A nanobody approaching the AP2-like integrase N-terminal domain-containing protein from Phytohabitans faces a chemically mixed surface. Along a helix and its neighbouring strands, acidic and basic side chains lie among aromatic and aliphatic ones. Covering the nonpolar groups can pay, but only if the charged and polar groups beside them keep their water or find new partners.

The target sequence is: MARLAKLVEQANLISHEPIPGTPGVLVQVQLHHDRDRGWWEVTARETRGDRRKTQQRYQSEQEAQEVLGRVYALYEGQGRWEVQNYRER

The starting nanobody, a VHH of 118 residues, is: QVQLVESGGGLVQAGGSLRLSCAASGSDLSDVVTGWYRQAPGKQRDFLAVILKSGSIEYADSVKGRFTISRDNAKNTAYLQMNSLKVEDTAVYYCAAYKVGRRIKRYWGQGTQVTVSS

Every structure and effect described here is a structural model's prediction, plausible but untested by experiment. Residues are numbered sequentially along each chain, with no antibody numbering scheme. Swaps are always in the binder, and each mutant is built on and compared with the reference, the best design up to that point. The first reference is the starting nanobody, which the model cannot place on the target with confidence.

## Mutant 1: L52Y

Given L52Y, the mutant is expected to fall short of the reference in binding the target. The swap replaces a branched aliphatic side chain in CDR2 with a larger phenolic ring. Neither design has a dependable pose, so no contact explains the decline, and L52 stays.

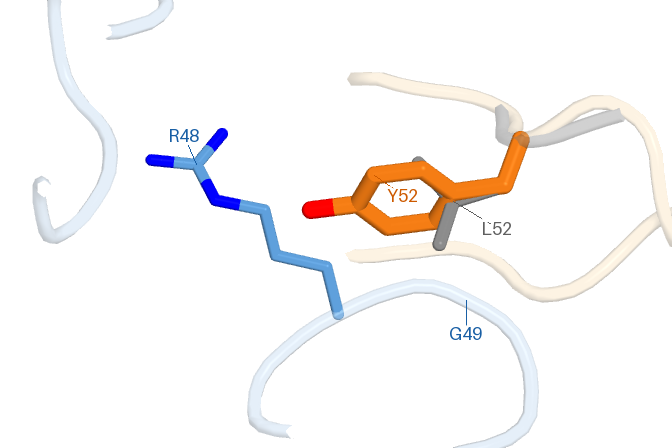
L52Y near target R48 and G49, with the earlier binder laid onto the new pose, the old side chain in gray, the new one in orange and target residues in blue. Each close-up shows one of several predicted models, with close polar atoms joined by dashes; the discussion ignores those that don't recur across predictions.

## Mutant 2: E58F+R106G

Following E58F+R106G, the complex shows impaired binding in the model. An acid in CDR2 becomes aromatic, and an arginine in CDR3 loses its side chain. The binder's placement remains uncertain and the effects cannot be separated. Both swaps are dropped.

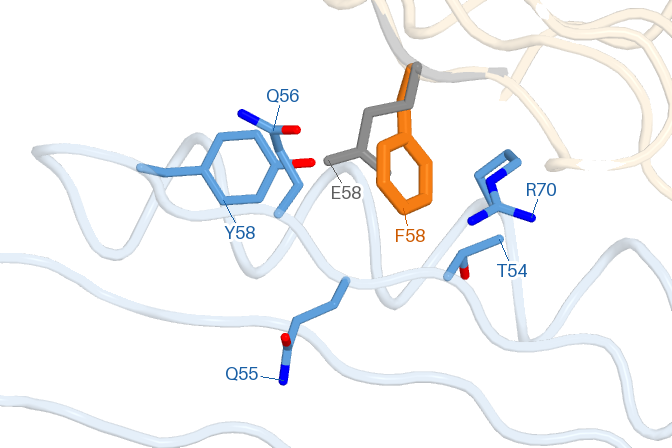
E58F near target T54, Q55, Q56, Y58 and R70, with the earlier binder laid onto the new pose.

## Mutant 3: E58N+R102I

The verdict on E58N+R102I is that it is predicted to bind worse. CDR2 trades a carboxylate for a shorter neutral amide, while CDR3 trades a positive charge for a nonpolar branch. No credible interface appears to account for the result, and the reference stands.

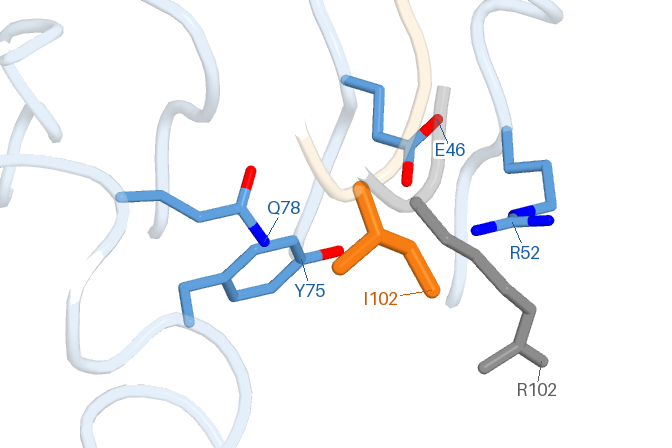
R102I near target E46, R52, Y75 and Q78, with the earlier binder laid onto the new pose.

## Mutant 4: L52F+G101S

With L52F+G101S, predicted binding falls below that of the reference. Phenylalanine adds bulk to CDR2, and serine restricts the CDR3 backbone more than glycine does. Either could matter, but the pose is too doubtful to say, and neither is kept.

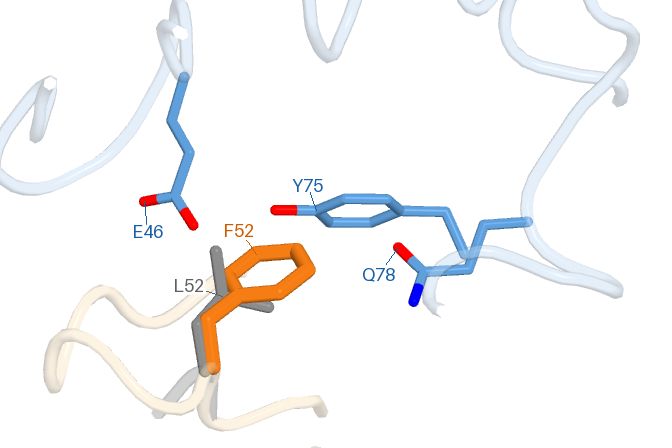
L52F near target E46, Y75 and Q78, with the earlier binder laid onto the new pose.

## Mutant 5: L52Q

After L52Q, the complex shows weaker computed binding. A flexible polar amide at this CDR2 position thus fares no better against leucine than tyrosine does. There are still no reliable contacts to say why, and leucine remains.

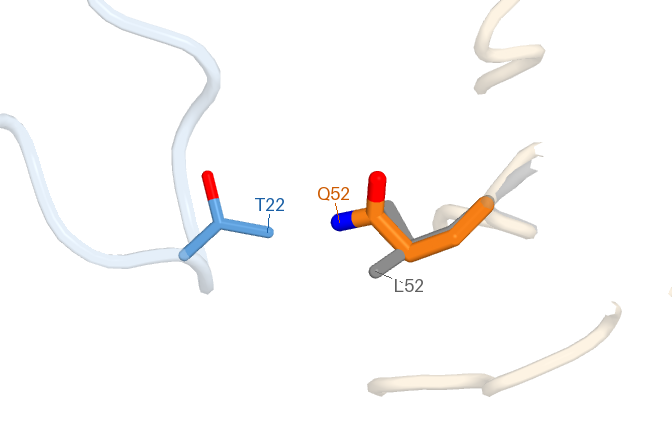
L52Q near target T22, with the earlier binder laid onto the new pose.

## Mutant 6: R103H+R106D

As for R103H+R106D, the model has it binding worse. The pair removes two positive charges from CDR3 and introduces a negative one. This large electrostatic change leaves the docking unresolved, so the cause is unknown and the pair is discarded.

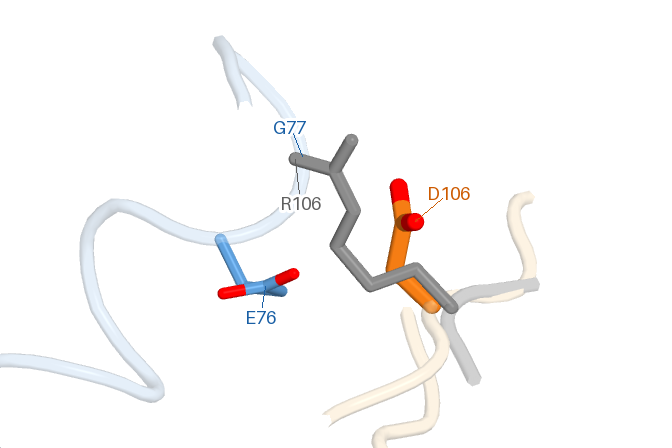
R106D near target E76 and G77, with the earlier binder laid onto the new pose.

## Mutant 7: V33Q+R102N

Given V33Q+R102N, the mutant is expected to trail the reference. Polar amides replace a small nonpolar residue in CDR1 and an arginine in CDR3. Both can form hydrogen bonds, but no trustworthy pose shows them finding partners. Neither carries forward.

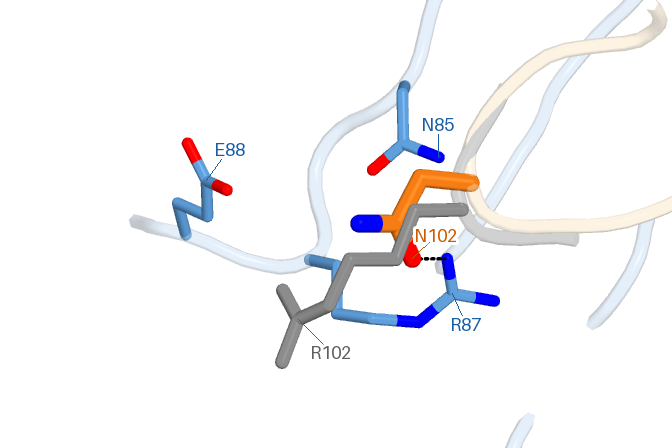
R102N near target N85, R87 and E88.

## Mutant 8: V33G

Following V33G, modelled binding is impaired. Glycine removes the CDR1 side chain and frees the backbone. The binder again has no settled position from which to read an explanation, and the starting nanobody remains the reference.

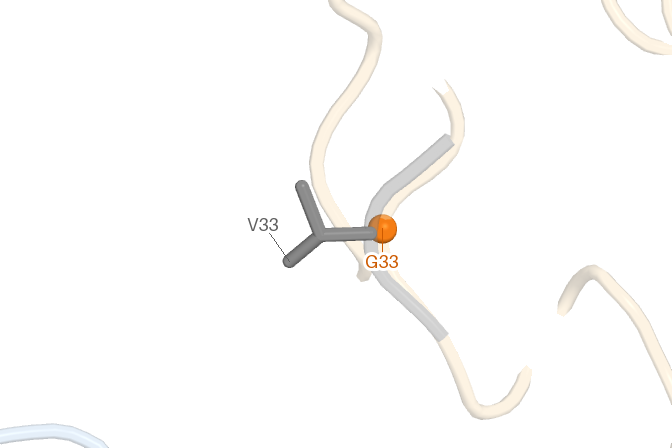
V33G with the earlier binder laid onto the new pose and no target residue close enough to draw.

## Mutant 9: Y98F+R102Y

The verdict on Y98F+R102Y is that it is predicted to bind better. Where there were no dependable contacts, a defined interface now appears. In CDR3, F98 lies against A73 and E76 of the target helix, while Y102 rests on target N85 and hydrogen-bonds to it through the backbone.

Losing the hydroxyl at 98 may suit a nonpolar patch, and the ring at 102 may help seat the loop by the target strand. The swaps arrive together, so neither can take the credit alone. Both enter the new reference.

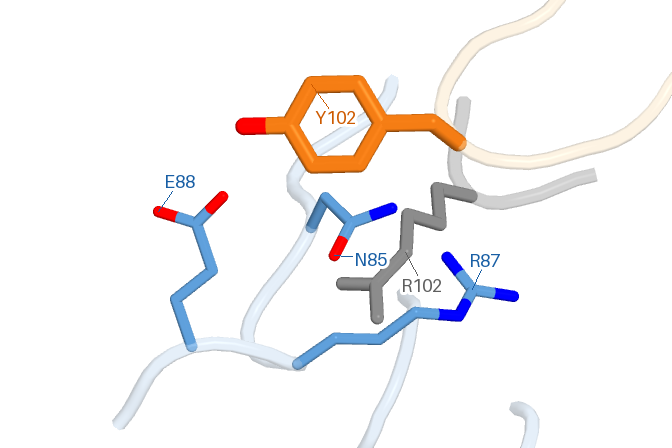
R102Y near target N85, R87 and E88.

## Mutant 10: L52H

With L52H, the mutant is expected to fall short of the new reference. Binder L52 lies against target E66 and R70, and with histidine the pose becomes unreliable. Charged residues have nonpolar stems, and leucine probably fits against these better than a flat polar ring does. That reading agrees with the earlier tyrosine, phenylalanine and glutamine mutants, though they lacked a firm pose. L52 is retained.

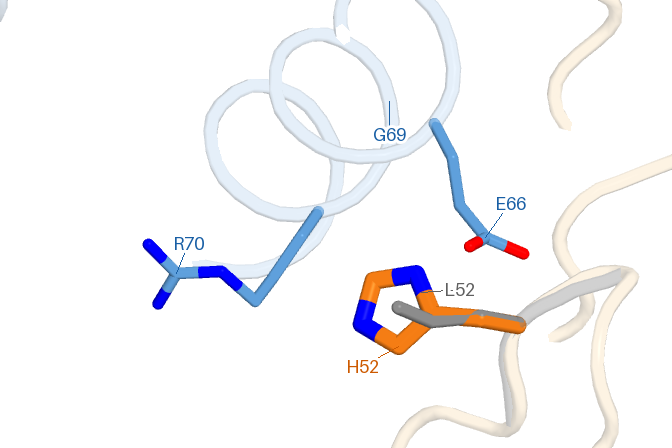
L52H near target E66, G69 and R70, with the mutant laid onto the earlier design's pose.

## Mutant 11: V100L

After V100L, the complex shows poorer predicted binding. In the reference, V100 of CDR3 sits against target Q65 and Y72, whereas the leucine mutant cannot be placed confidently. Leucine is just as nonpolar but reaches further, which suggests that room against the helix is limited. Valine stays.

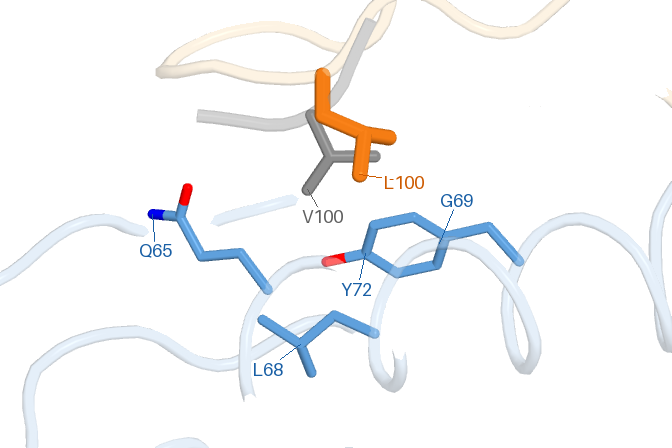
V100L near target Q65, L68, G69 and Y72.

## Mutant 12: G101D

As for G101D, it is computed to bind worse. G101 in CDR3 only grazes target E9 and Q65, yet aspartate here costs the binder its defined pose. The new carboxylate may be repelled by target E9, or the loop may need a backbone shape that glycine adopts more easily. The swap is set aside.

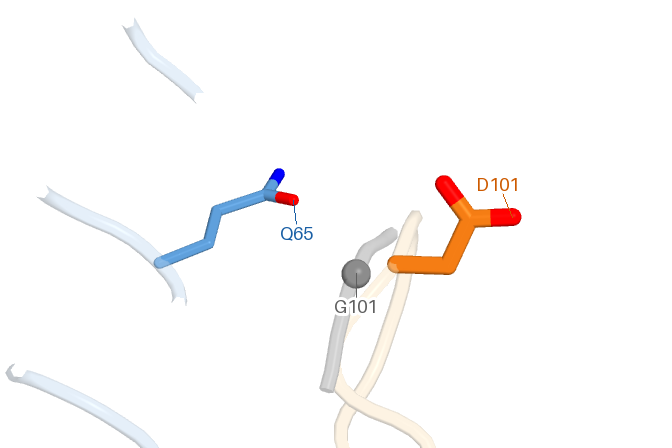
G101D near target Q65.

## Mutant 13: R103G

Given R103G, the mutant is expected to surpass the reference by a wide margin. R103 in CDR3 has no lasting contact with the target, while G103 makes a backbone hydrogen bond to target E9. The backbone bond between binder Y102 and target N85 is lost.

An exchange of hydrogen bonds hardly explains so large a gain by itself. More likely, removing a bulky, unengaged side chain lets the loop settle against the target's strands. This mutant becomes the reference.

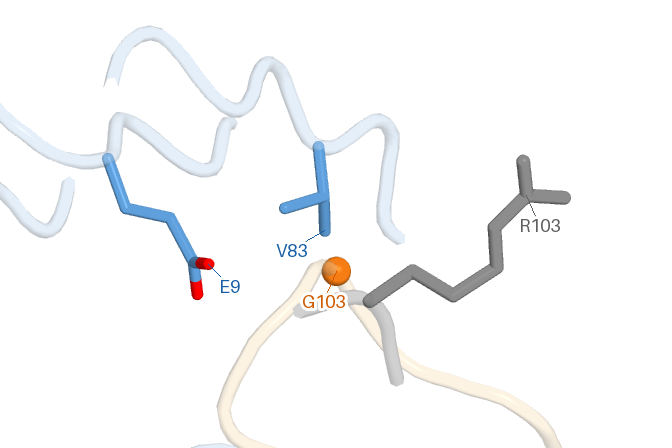
R103G near target E9 and V83.

## Mutant 14: F98L

Following F98L, the complex shows essentially unchanged binding in the model. F98 covers target A73 and E76, whereas L98 keeps A73 and touches Y72 in place of E76. This CDR3 position appears to need nonpolar bulk against the helix, which need not be aromatic. With nothing gained, F98 remains.

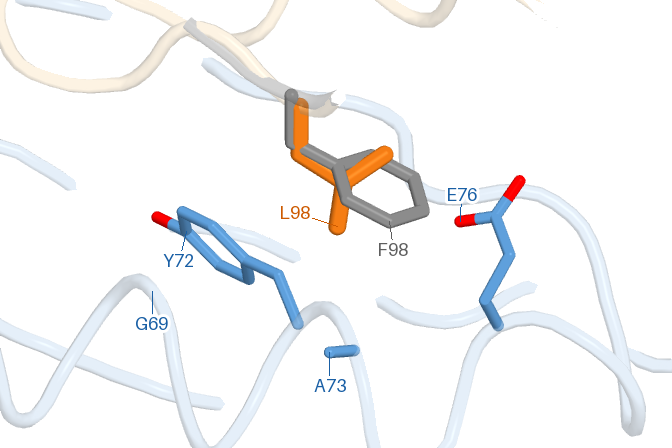
F98L near target G69, Y72, A73 and E76.

## Mutant 15: E58L

The verdict on E58L is that it is predicted to bind far worse. E58 in CDR2 forms a salt bridge with target R70 and lies against target L74, and with leucine the pose is no longer dependable. Leucine could in principle cover L74, but it cannot pair with an arginine, so the lost charge is the likely cause. The earlier paired swaps that removed this acid point the same way, though less cleanly. E58 stays.

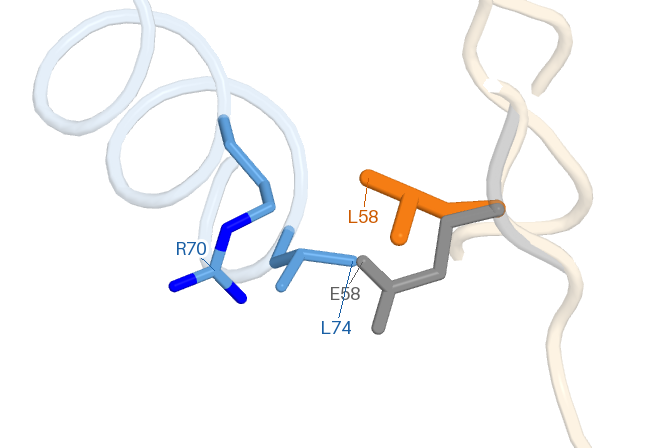
E58L near target R70 and L74, with the mutant laid onto the earlier design's pose.

## Mutant 16: V100T

With V100T, the mutant is expected to roughly equal the reference. Threonine preserves valine's contact with target Y72 and adds a hydrogen bond to target Q65, and binder Y102 now leans on target N85. The new bond may only repay the cost of taking a hydroxyl out of water.

Threonine has nearly the shape of valine and leucine does not, so size and branching seem to matter more than polarity here. V100 is kept.

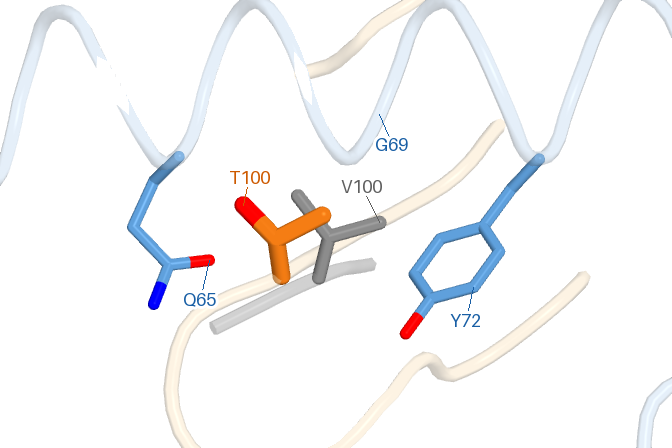
V100T near target Q65, G69 and Y72.

## Mutant 17: G103D

After G103D, the complex shows severely impaired predicted binding. G103 hydrogen-bonds through its backbone to target E9, while the aspartate mutant has no reliable placement. An acid so near E9 would probably be repelled. Arginine also does much worse than glycine despite its opposite charge, which suggests that the position needs glycine's small size or backbone freedom. G103 stays.

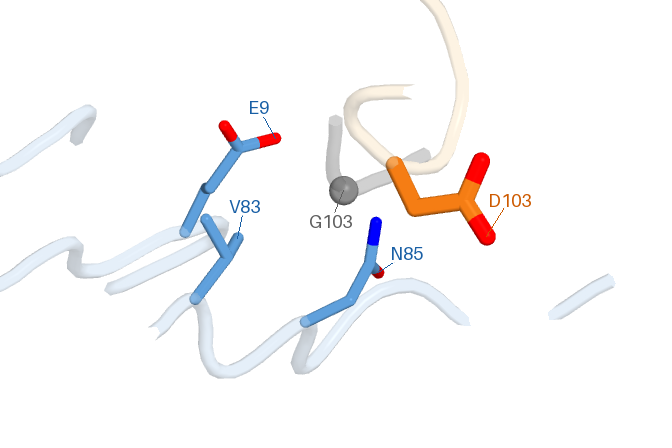
G103D near target E9, V83 and N85.

## Mutant 18: I104L

As for I104L, the model has it binding better. I104 in CDR3 touches target Y72 and V83, and L104 keeps both while also reaching target W81. The two side chains are isomers, so the gain probably comes from shape: moving the branch further from the backbone seems to fit the nonpolar patch between helix and strand more fully. The swap joins the reference.

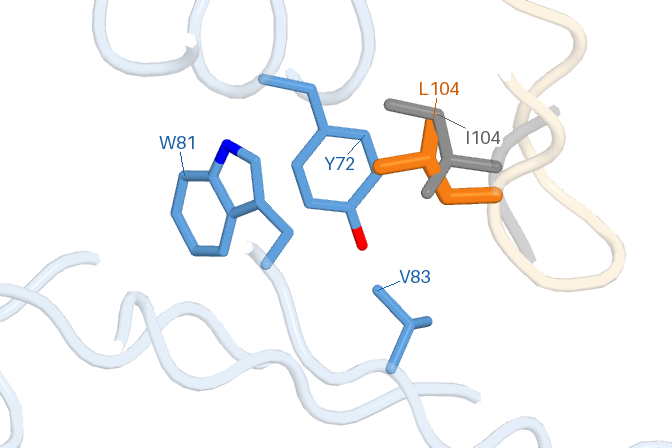
I104L near target Y72, W81 and V83.

## Mutant 19: F98G

Given F98G, the mutant is expected to fall far short of the reference. F98 rests on target A73 and E76, but glycine holds no steady contact. Binder Y37 gains a hydrogen bond to target E76, and binder R106 gains packing against it. Meanwhile binder V33 leaves target G69, and binder K53 and S54 lose their backbone bonds to target E66.

Since leucine is tolerated here, the likely problem is lost bulk, which lets the binder shift and loosens CDR1 and CDR2. F98 is retained.

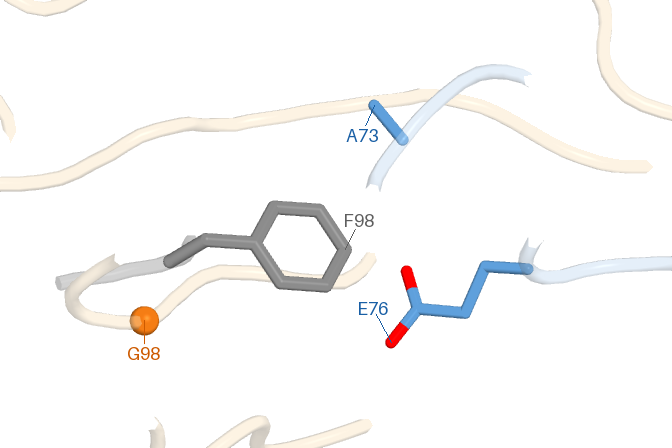
F98G near target A73 and E76.

## The resulting design

The best design overall is mutant 18, which carries Y98F+R102Y+R103G+I104L, all in CDR3. It has a confidently modelled interface and is predicted to bind far better than the starting nanobody.

Its sequence is: QVQLVESGGGLVQAGGSLRLSCAASGSDLSDVVTGWYRQAPGKQRDFLAVILKSGSIEYADSVKGRFTISRDNAKNTAYLQMNSLKVEDTAVYYCAAFKVGYGLKRYWGQGTQVTVSS

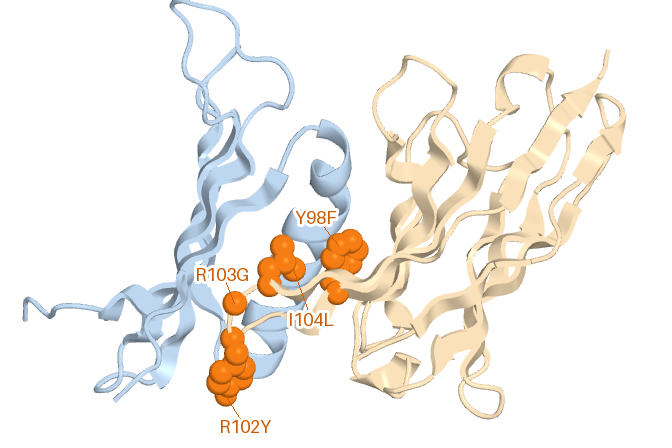
The whole final complex, with the target in pale blue, the binder in pale orange and the side chains that differ from the start as orange spheres.

## What this target wants

The predictions favor nonpolar cover along the target helix. Binder position 98 needs a substantial side chain over target A73, either phenylalanine or leucine. Position 100 suits a compact, β-branched valine or threonine against target Y72, and position 104 prefers leucine to isoleucine among target Y72, W81 and V83. Binder V33, V50 and the framework residues Y37, F47 and W108 complete the cover in the model, though their individual contributions to this interface are untested.

Around that core, the predictions favor matched polar partners. Binder E58 should stay acidic for target R70, with L52 against target E66 and R70, and K53 and S54 hydrogen-bonded to target E66. Binder R106 forms a salt bridge with target E76 and bonds to the backbone of target W81, although no mutant tests it alone.

At the tip of CDR3, the model favors glycines at 101 and 103, whose backbone hydrogen bonds reach target N85 and R87, and target E9, respectively. Y102 lies between them against target R87, with its benefit seen only together with Y98F.

The predictions argue against acids at 101 or 103, arginine at 103, leucine's extra length at 100, polar or aromatic replacements for L52, removing the charge at 58, and leaving position 98 without a side chain.